# Mutating a minibinder against FabZ

The target is 3-hydroxyacyl-[acyl-carrier-protein] dehydratase FabZ.

Target sequence: MSTVMDIHEVLEHLPHRYPFLLIDRVLEVVPNERIVALKNVTMNEPFFPGHYPHHPVMPGVLVIEAMAQAAAILSFKTMGTLPSDDSVYYFVGIENARFKRPVSPGDQLILKVSIGMNRRGMWKFNGKAEVDGQVAAEAELICTLRDK

Starting binder sequence: HKYAGKSADEIMPLIFAWQRELFEAFPNSPLPDGTVDPSKAMDSELLAILQAIDDYADRMADKARRRANGLPPPDQ

A model of the two together, with the target as the first chain:
Amino acid sequence: MSTVMDIHEVLEHLPHRYPFLLIDRVLEVVPNERIVALKNVTMNEPFFPGHYPHHPVMPGVLVIEAMAQAAAILSFKTMGTLPSDDSVYYFVGIENARFKRPVSPGDQLILKVSIGMNRRGMWKFNGKAEVDGQVAAEAELICTLRDK
Amino acid sequence: HKYAGKSADEIMPLIFAWQRELFEAFPNSPLPDGTVDPSKAMDSELLAILQAIDDYADRMADKARRRANGLPPPDQ
């Protein structure tokens, strides 16, 4: 897949910065439907010195966070808007989180997120994180855009 | 929310502690394919940590915007 949003456009759609920005590129985005995004997992990630110096594994929390950031980008692309000072994209629930394989340095983490339901400004997403075509983690994400 | 106002250095240990619990469950997974399904307590903590990450990101973005506009940083 070719790149449809580079890091500069990602930075316009997410407030996250170091050490919590976990989307390097968007490979596909279909508004109101799905997104495919990419994080390159390197040995130089800020979370590896504390998790585990001799056996580096990307924390599962951060794999789910990467899915959530992809979902946020999909939400803004679907609405045709950007994040603003008047509103905050916000997690309100996580369901059926499953962790199937560790994610390690050298992996390309492919984040596949689709819209499952949208009711009263509440979004439910189906998320999967894959490495080499195999699912490493999956979850259902429940998010809202909230006024500050 | 449980971790409002936390810094990145305060959030990262929460992430590591959550992962230690998950990692210890990995070799004893009850699911046929070796999949690990976190407990309900772990799900609640996972949500709290993700909310802390978003809170931190929003606070840092606001600080950067205020600096760019010549405004003083917010209190906390």

Nothing here is measured: every structure and every effect on binding is a computed prediction.

## Design 1: Phe16→Thr/Tyr56→Gln/Thr35→Tyr

Phe16→Thr/Tyr56→Gln/Thr35→Tyr is predicted to weaken binding greatly relative to the parent, meaning the best design so far, here the starting sequence.

In the binder's first helix, Phe16 lies against target Phe47, Gly50, His51 and Pro59, of which the small threonine reaches only His51. In the second helix, Gln56 merely grazes the target Phe20 that tyrosine covers. Loop residue 35 trades target Arg98 and Lys100 for Phe99, and binder Gln19 loses its hydrogen bond to the backbone of target Gly60. Lost aromatic packing is a plausible cause, although the three effects cannot be separated. The parent stays.

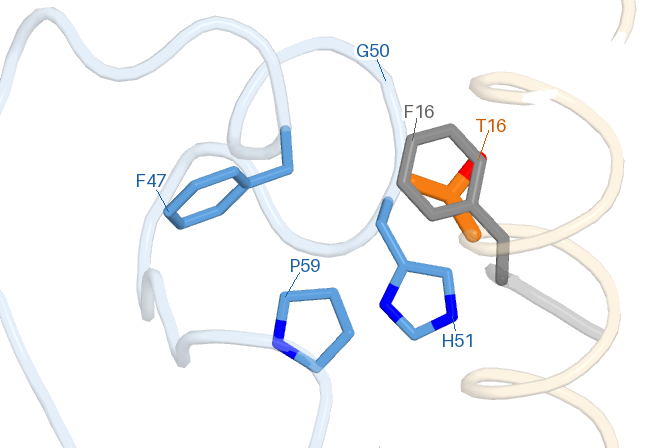
Phe16→Thr, with the old side chain in gray, the new one in orange, and target Phe47, Gly50, His51 and Pro59 in blue. Only one of the repeated predictions is pictured each time, with dashes for its possible hydrogen bonds; the text counts only contacts that most of the models share.

## Design 2: Phe23→Asp/Asp58→Tyr

For binding to the target, Phe23→Asp/Asp58→Tyr is computed to be favorable.

Asp58, in the binder's second helix, touches only target Val88. Tyrosine keeps that contact, adds target Pro15 and hydrogen-bonds to the backbone of target Tyr89. A ring tipped with a hydroxyl suits a nonpolar patch that borders exposed backbone. In the first helix, Phe23 has no lasting contact, and Asp23 only brushes target His51 and Tyr52. Tyrosine is therefore the likelier contributor, but neither mutation is tested alone. Both pass into the new parent.

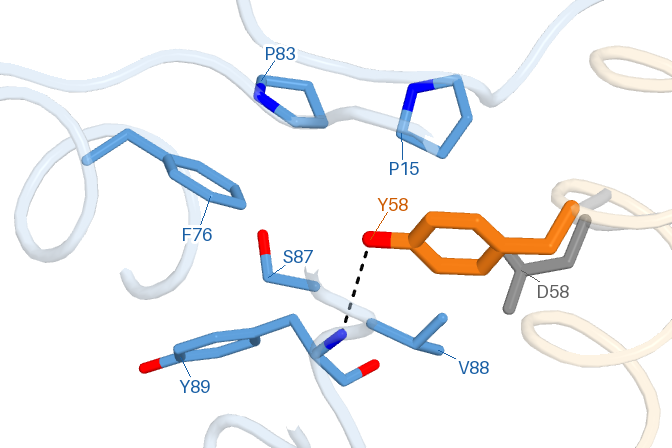
Asp58→Tyr with target Pro15, Phe76, Pro83, Ser87, Val88 and Tyr89.

## Design 3: Asp37→Thr

The change is Asp37→Thr, and the binder's modelled hold on the target becomes tighter.

Asp37, in the loop between the binder's helices, forms a salt bridge with target Arg98. Threonine gives this up and only skims target Ala97 and Arg98, so the contacts do not explain the gain. In general, an exposed salt bridge can be worth little because both charges are already well served by water. Thr37 is carried forward.

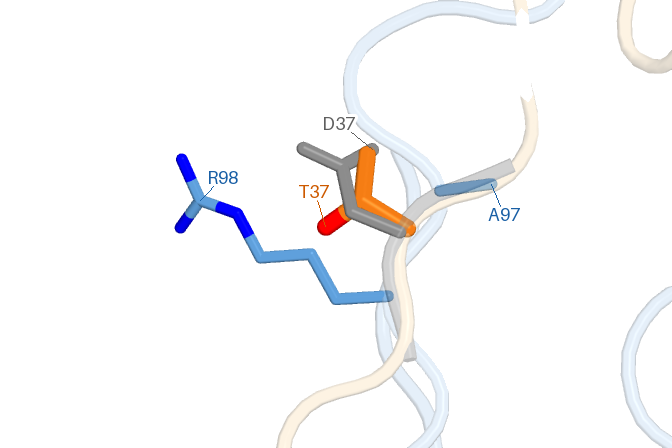
Asp37→Thr beside target Ala97 and Arg98.

## Design 4: Pro38→Val

Per the model, Pro38→Val probably lowers affinity for the target.

Both versions of this binder loop residue rest against target Ala97 and Phe99. Valine, which has the backbone NH that proline lacks, even adds a backbone hydrogen bond to Ala97. One possible reading is that proline's rigid ring shapes the loop in advance, and that this is worth more than the new bond. The parent keeps Pro38.

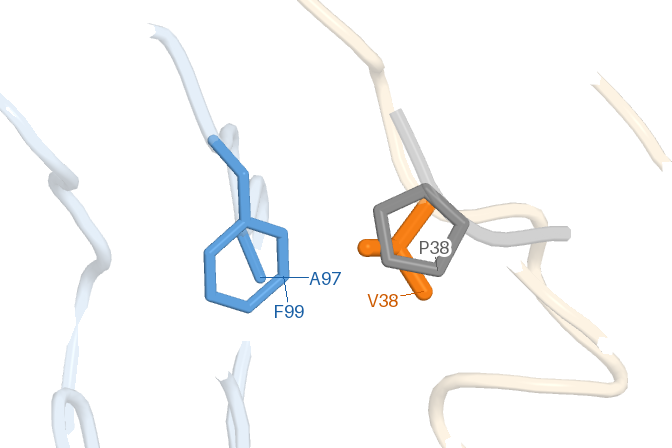
Pro38→Val beside target Ala97 and Phe99.

## Design 5: Phe16→Met/Asp54→His

Carrying Phe16→Met/Asp54→His, the binder is about level with the parent in predicted binding.

Methionine, long and nonpolar, preserves the first helix's contacts with target Phe47, Gly50, His51 and Pro59. In the second helix, Asp54 hydrogen-bonds to target His16 but sits near the like charge of target Glu65. Histidine instead bonds to the backbone of target Tyr89 and lies along Tyr89, Tyr90 and Phe91. This looks like an even exchange, and neither mutation is kept here.

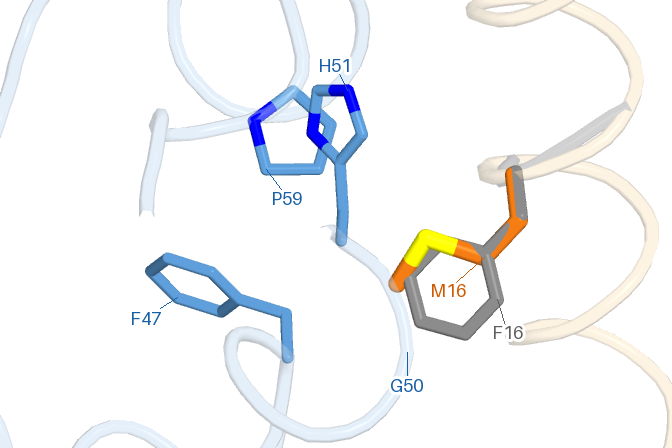
Phe16→Met with target Phe47, Gly50, His51 and Pro59.

## Design 6: Trp18→Glu/Tyr58→Ala

Trp18→Glu/Tyr58→Ala is expected to weaken binding severely.

Trp18, in the binder's first helix, spans target Val61 and Phe99. Glutamate loses Phe99 and brings a charge up to the nonpolar Val61. In the second helix, Ala58 is too short to reach target Pro15 and Val88. Removing aromatic packing from two separate patches probably accounts for the drop, in unknown shares. The parent is unchanged.

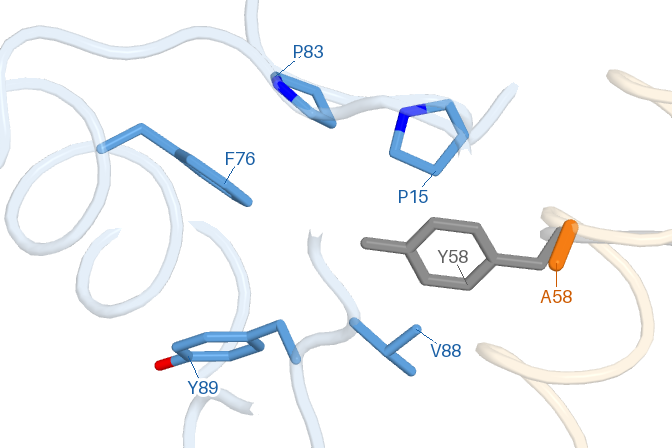
Tyr58→Ala with target Pro15, Phe76, Pro83, Val88 and Tyr89.

## Design 7: Ala57→Ile

Against this target, Ala57→Ile has essentially no computed effect.

Ala57, in the binder's second helix, meets target Pro15 and His16, and the larger isoleucine also reaches target Phe20. Meanwhile, binder Asp54 loses its hydrogen bond to target His16. The added packing and the lost bond may cancel, a reminder to check the neighbors whenever a side chain grows. Ala57 remains.

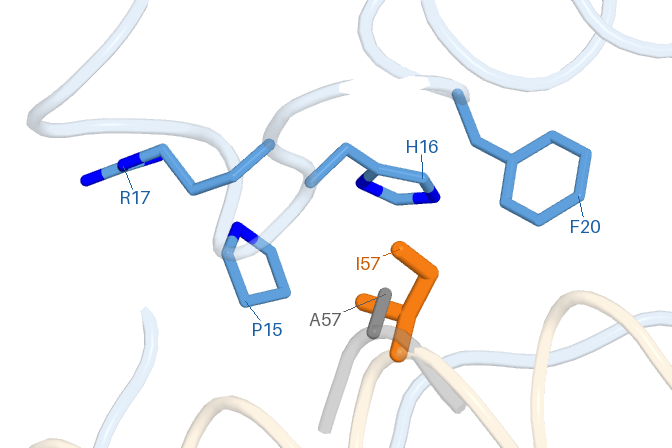
Ala57→Ile with target Pro15, His16, Arg17 and Phe20.

## Design 8: Gly34→Thr/Thr37→Asp

With the change Gly34→Thr/Thr37→Asp, the binder's predicted hold on the target is looser.

Both positions lie in the binder's central loop. Gly34 lightly touches target Phe99 and Lys100, and Thr37 does the same at target Ala97 and Arg98. Neither replacement keeps a stable contact, and the restored aspartate does not recover its salt bridge. The result agrees with design 3, though losing glycine's backbone freedom may also matter. Both mutations are discarded.

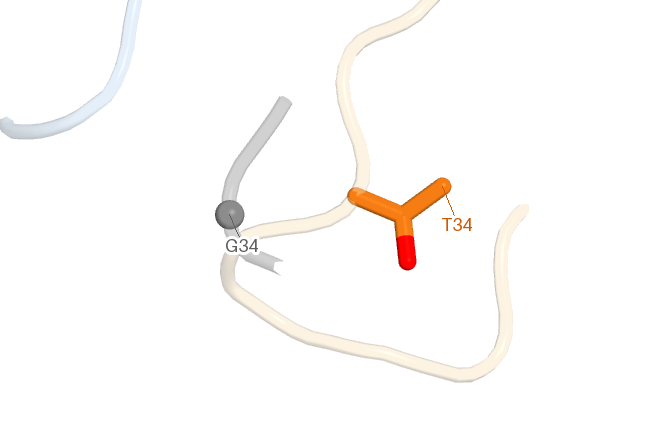
Gly34→Thr, with the old binder laid onto the new pose and no target residue near enough to draw.

## Design 9: Asp54→His

According to the model, Asp54→His probably does not alter affinity for the target.

As in design 5, this second-helix position gives up its bond to target His16, sheds its charge near target Glu65 and bonds to the backbone of target Tyr89. It also contacts target Phe91. Relieving an apparent repulsion need not help when a hydrogen bond goes with it. Since histidine alone is neutral, Phe16→Met is probably near neutral in design 5 too. The parent retains Asp54.

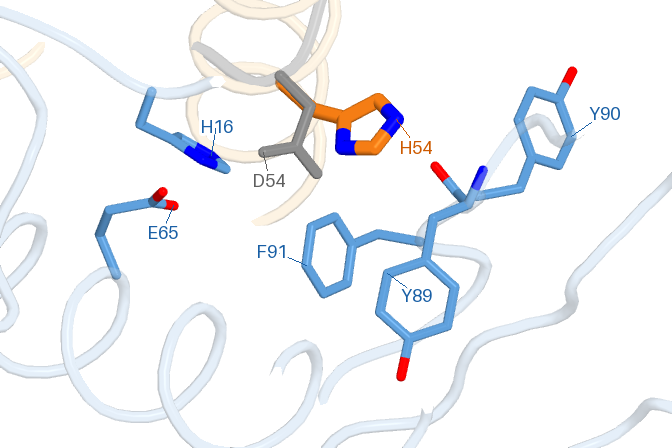
Asp54→His with target His16, Glu65, Tyr89, Tyr90 and Phe91.

## Design 10: Met12→Leu/Gly34→Glu/Tyr58→Ser

Carrying Met12→Leu/Gly34→Glu/Tyr58→Ser, the binder is impaired in predicted binding relative to the parent.

In the first helix, Met12 covers target Pro19 and Phe20, whereas leucine covers only Phe20. In the loop, Glu34 keeps glycine's faint contacts with target Phe99 and Lys100. Binder Ser58 loses target Pro15 and Val88: it has a hydroxyl, but lacks tyrosine's ring and reach. Either loss of packing could contribute, and the parent stands.

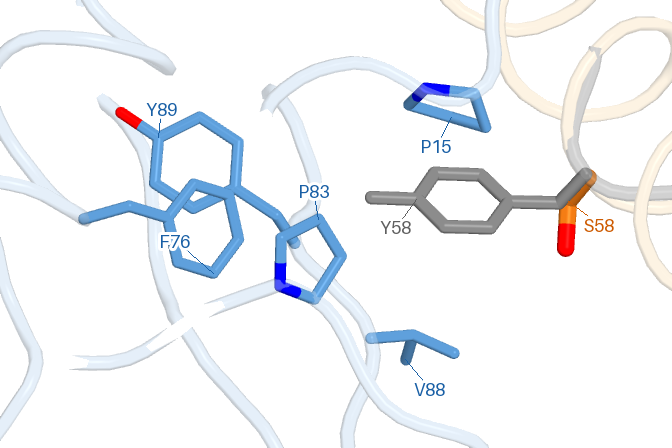
Tyr58→Ser with target Pro15, Phe76, Pro83, Val88 and Tyr89.

## Design 11: Phe16→Met/Glu21→Ala/Pro38→Val

Phe16→Met/Glu21→Ala/Pro38→Val weakens modelled binding.

In the binder's first helix, Met16 again keeps phenylalanine's partners, and position 21 has no lasting target contact with either side chain. In the loop, Val38 holds target Phe99 but loses Ala97. Because Pro38→Val is unfavorable alone in design 4, it is the leading suspect, although an effect of Glu21→Ala cannot be excluded. The parent stays as it is.

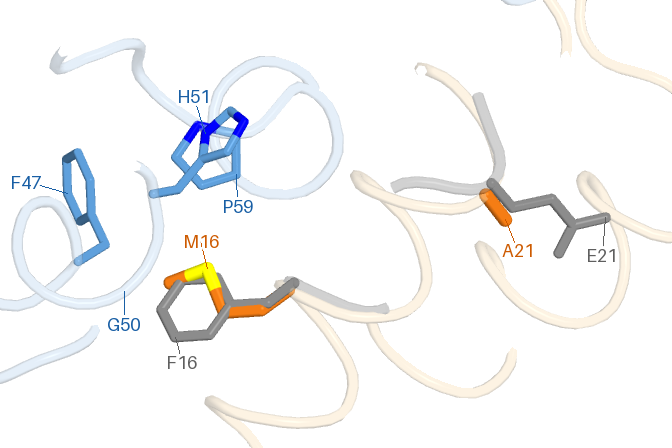
Phe16→Met/Glu21→Ala with target Phe47, Gly50, His51 and Pro59.

## Design 12: Leu50→Phe/Ile53→Val/Tyr58→Thr

Toward the target, Leu50→Phe/Ile53→Val/Tyr58→Thr is computed to be strongly unfavorable.

All three sit in the binder's second helix. Phe50 keeps leucine's contacts with target Glu65 and Ile94 and adds Val61 and Ile64. Shortening binder Ile53 to valine retains target Phe20 but loses Glu65, and binder Thr58 no longer reaches target Pro15 or Val88. The loss at 58 fits designs 6 and 10. The ring at 50 might also crowd its site, since more contacts need not mean a better fit. None of the three is kept.

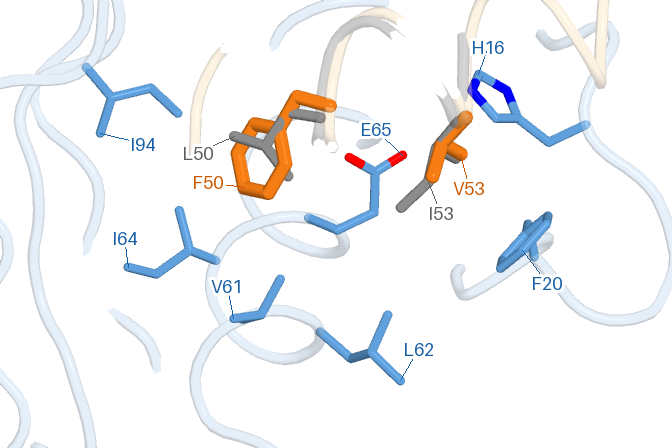
Leu50→Phe/Ile53→Val with target His16, Phe20, Val61, Leu62, Ile64, Glu65 and Ile94.

## Design 13: Ile11→Thr/Pro38→Lys

The change Ile11→Thr/Pro38→Lys loosens the binder's expected hold on the target.

In the first helix, Thr11 still meets target Phe20, though with a more polar surface than isoleucine. In the loop, Lys38 loses proline's contacts with target Ala97 and Phe99. The disturbance extends further: binder Thr35 leaves target Arg98, and binder Val36 loses its backbone hydrogen bond with target Phe99. This supports, without proving, the idea that proline organizes the loop. The parent is retained.

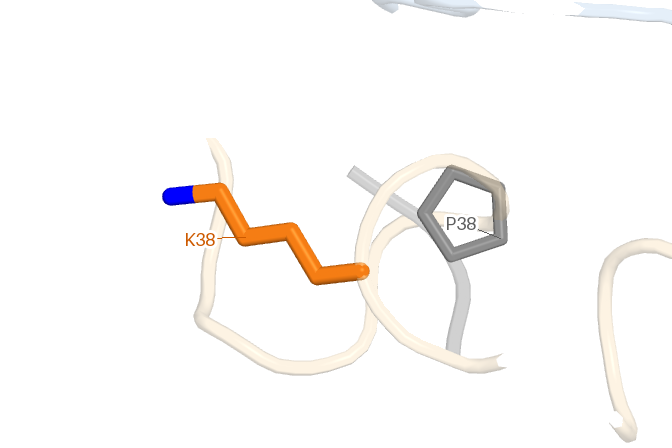
Pro38→Lys, with the old binder superimposed on the new pose and no target residue close enough to show.

## Design 14: Val36→Ser/Asp54→Leu/Tyr58→Trp

Per the model, Val36→Ser/Asp54→Leu/Tyr58→Trp probably leaves affinity about where it is.

In the binder's loop, Ser36 keeps both the contact and the backbone hydrogen bond with target Phe99, a bond that uses no side-chain atoms. In the second helix, Leu54 exchanges aspartate's polar interactions for packing against target Tyr89 and Phe91. Binder Trp58 keeps target Pro15 and swaps Val88 for Pro83. Another large aromatic thus seems acceptable at 58, unless the other mutations mask a cost. The parent does not change.

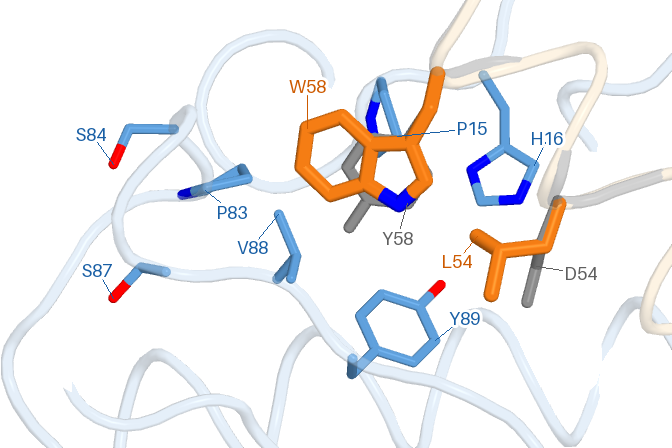
Tyr58→Trp/Asp54→Leu with target Pro15, His16, Pro83, Ser84, Ser87, Val88 and Tyr89.

## Design 15: Leu71→Glu

Carrying Leu71→Glu, the binder is essentially unchanged from the parent in predicted binding.

Position 71 lies in a loop near the binder's C-terminus, where neither side chain engages the target. That presumably explains why even a switch from nonpolar to charged goes unnoticed. Leu71 stays.

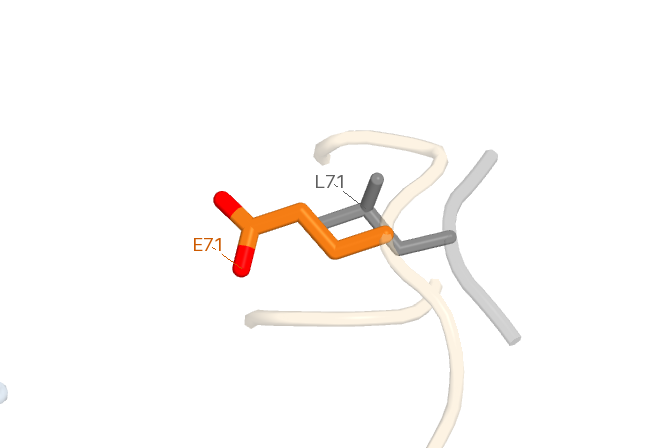
Leu71→Glu, with no target residue near enough to draw.

## Design 16: Phe16→Met/Leu31→Asp/Asp43→Ser

Phe16→Met/Leu31→Asp/Asp43→Ser is predicted to improve binding.

Binder Met16 holds target Phe47, His51 and Pro59, but not Gly50. In the loop, Leu31 has no stable contact, while Asp31 just reaches the oppositely charged target Arg98. In the second helix, Ser43 drops aspartate's faint contact with target Ala97.

The first helix also engages more widely: Ile15 gains target Phe20, Gln19 gains target Val57, and Phe26 gains target Phe99. Binder Ala57, however, loses target Pro15. Since Met16 appears neutral earlier, the benefit may come from the other two mutations or from the combination. All three are kept.

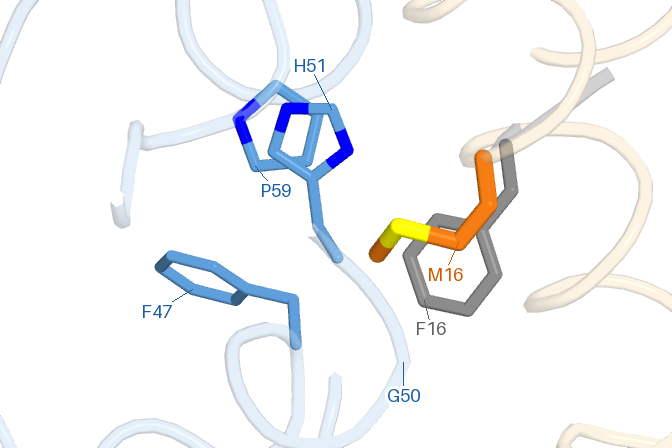
Phe16→Met beside target Phe47, Gly50, His51 and Pro59.

## The final design

Design 16 is the best overall, with predicted binding far better than the start and a confidently modelled interface. It carries Phe16→Met/Phe23→Asp/Leu31→Asp/Asp37→Thr/Asp43→Ser/Asp58→Tyr.

Final binder sequence: HKYAGKSADEIMPLIMAWQRELDEAFPNSPDPDGTVTPSKAMSSELLAILQAIDDYAYRMADKARRRANGLPPPDQ

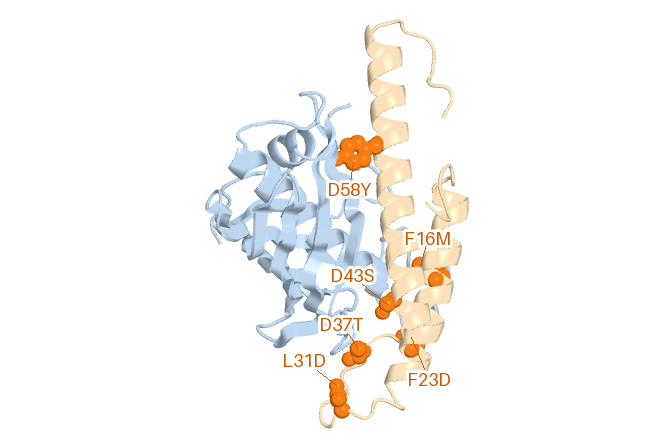
The whole final complex, with the target in pale blue, the binder in pale orange and the side chains that differ from the start as orange spheres.

## What FabZ wants from a binder

The predictions favor a broad nonpolar face built from two helices. In the first, binder Ala8, Ile11, Met12 and Ile15 gather around target Phe20, Trp18 spans target Val61 and Phe99, and Gln19 bonds to the backbone of target Gly60. Binder position 16 appears to need a sizable nonpolar side chain, phenylalanine or methionine, against target Phe47, His51 and Pro59.

In the second helix, binder Leu46, Leu47 and Leu50 cover the region around target Ile94. At 58 the predictions favor a large aromatic that reaches target Pro15, with tyrosine also bonding to the backbone of target Tyr89. Binder position 54 is permissive, accepting aspartate, histidine and apparently leucine.

In the binder's loop, the predictions favor proline at 38, threonine over aspartate at 37, and an intact backbone hydrogen bond from 36 to target Phe99.

They disfavor replacing binder Pro38 and, on the evidence of combined mutations only, placing small residues at 16 or 58 or a charge at 18. An extra hydrogen bond or salt bridge does not by itself ensure better predicted binding, and nonpolar coverage and loop shape appear to be the safer guides.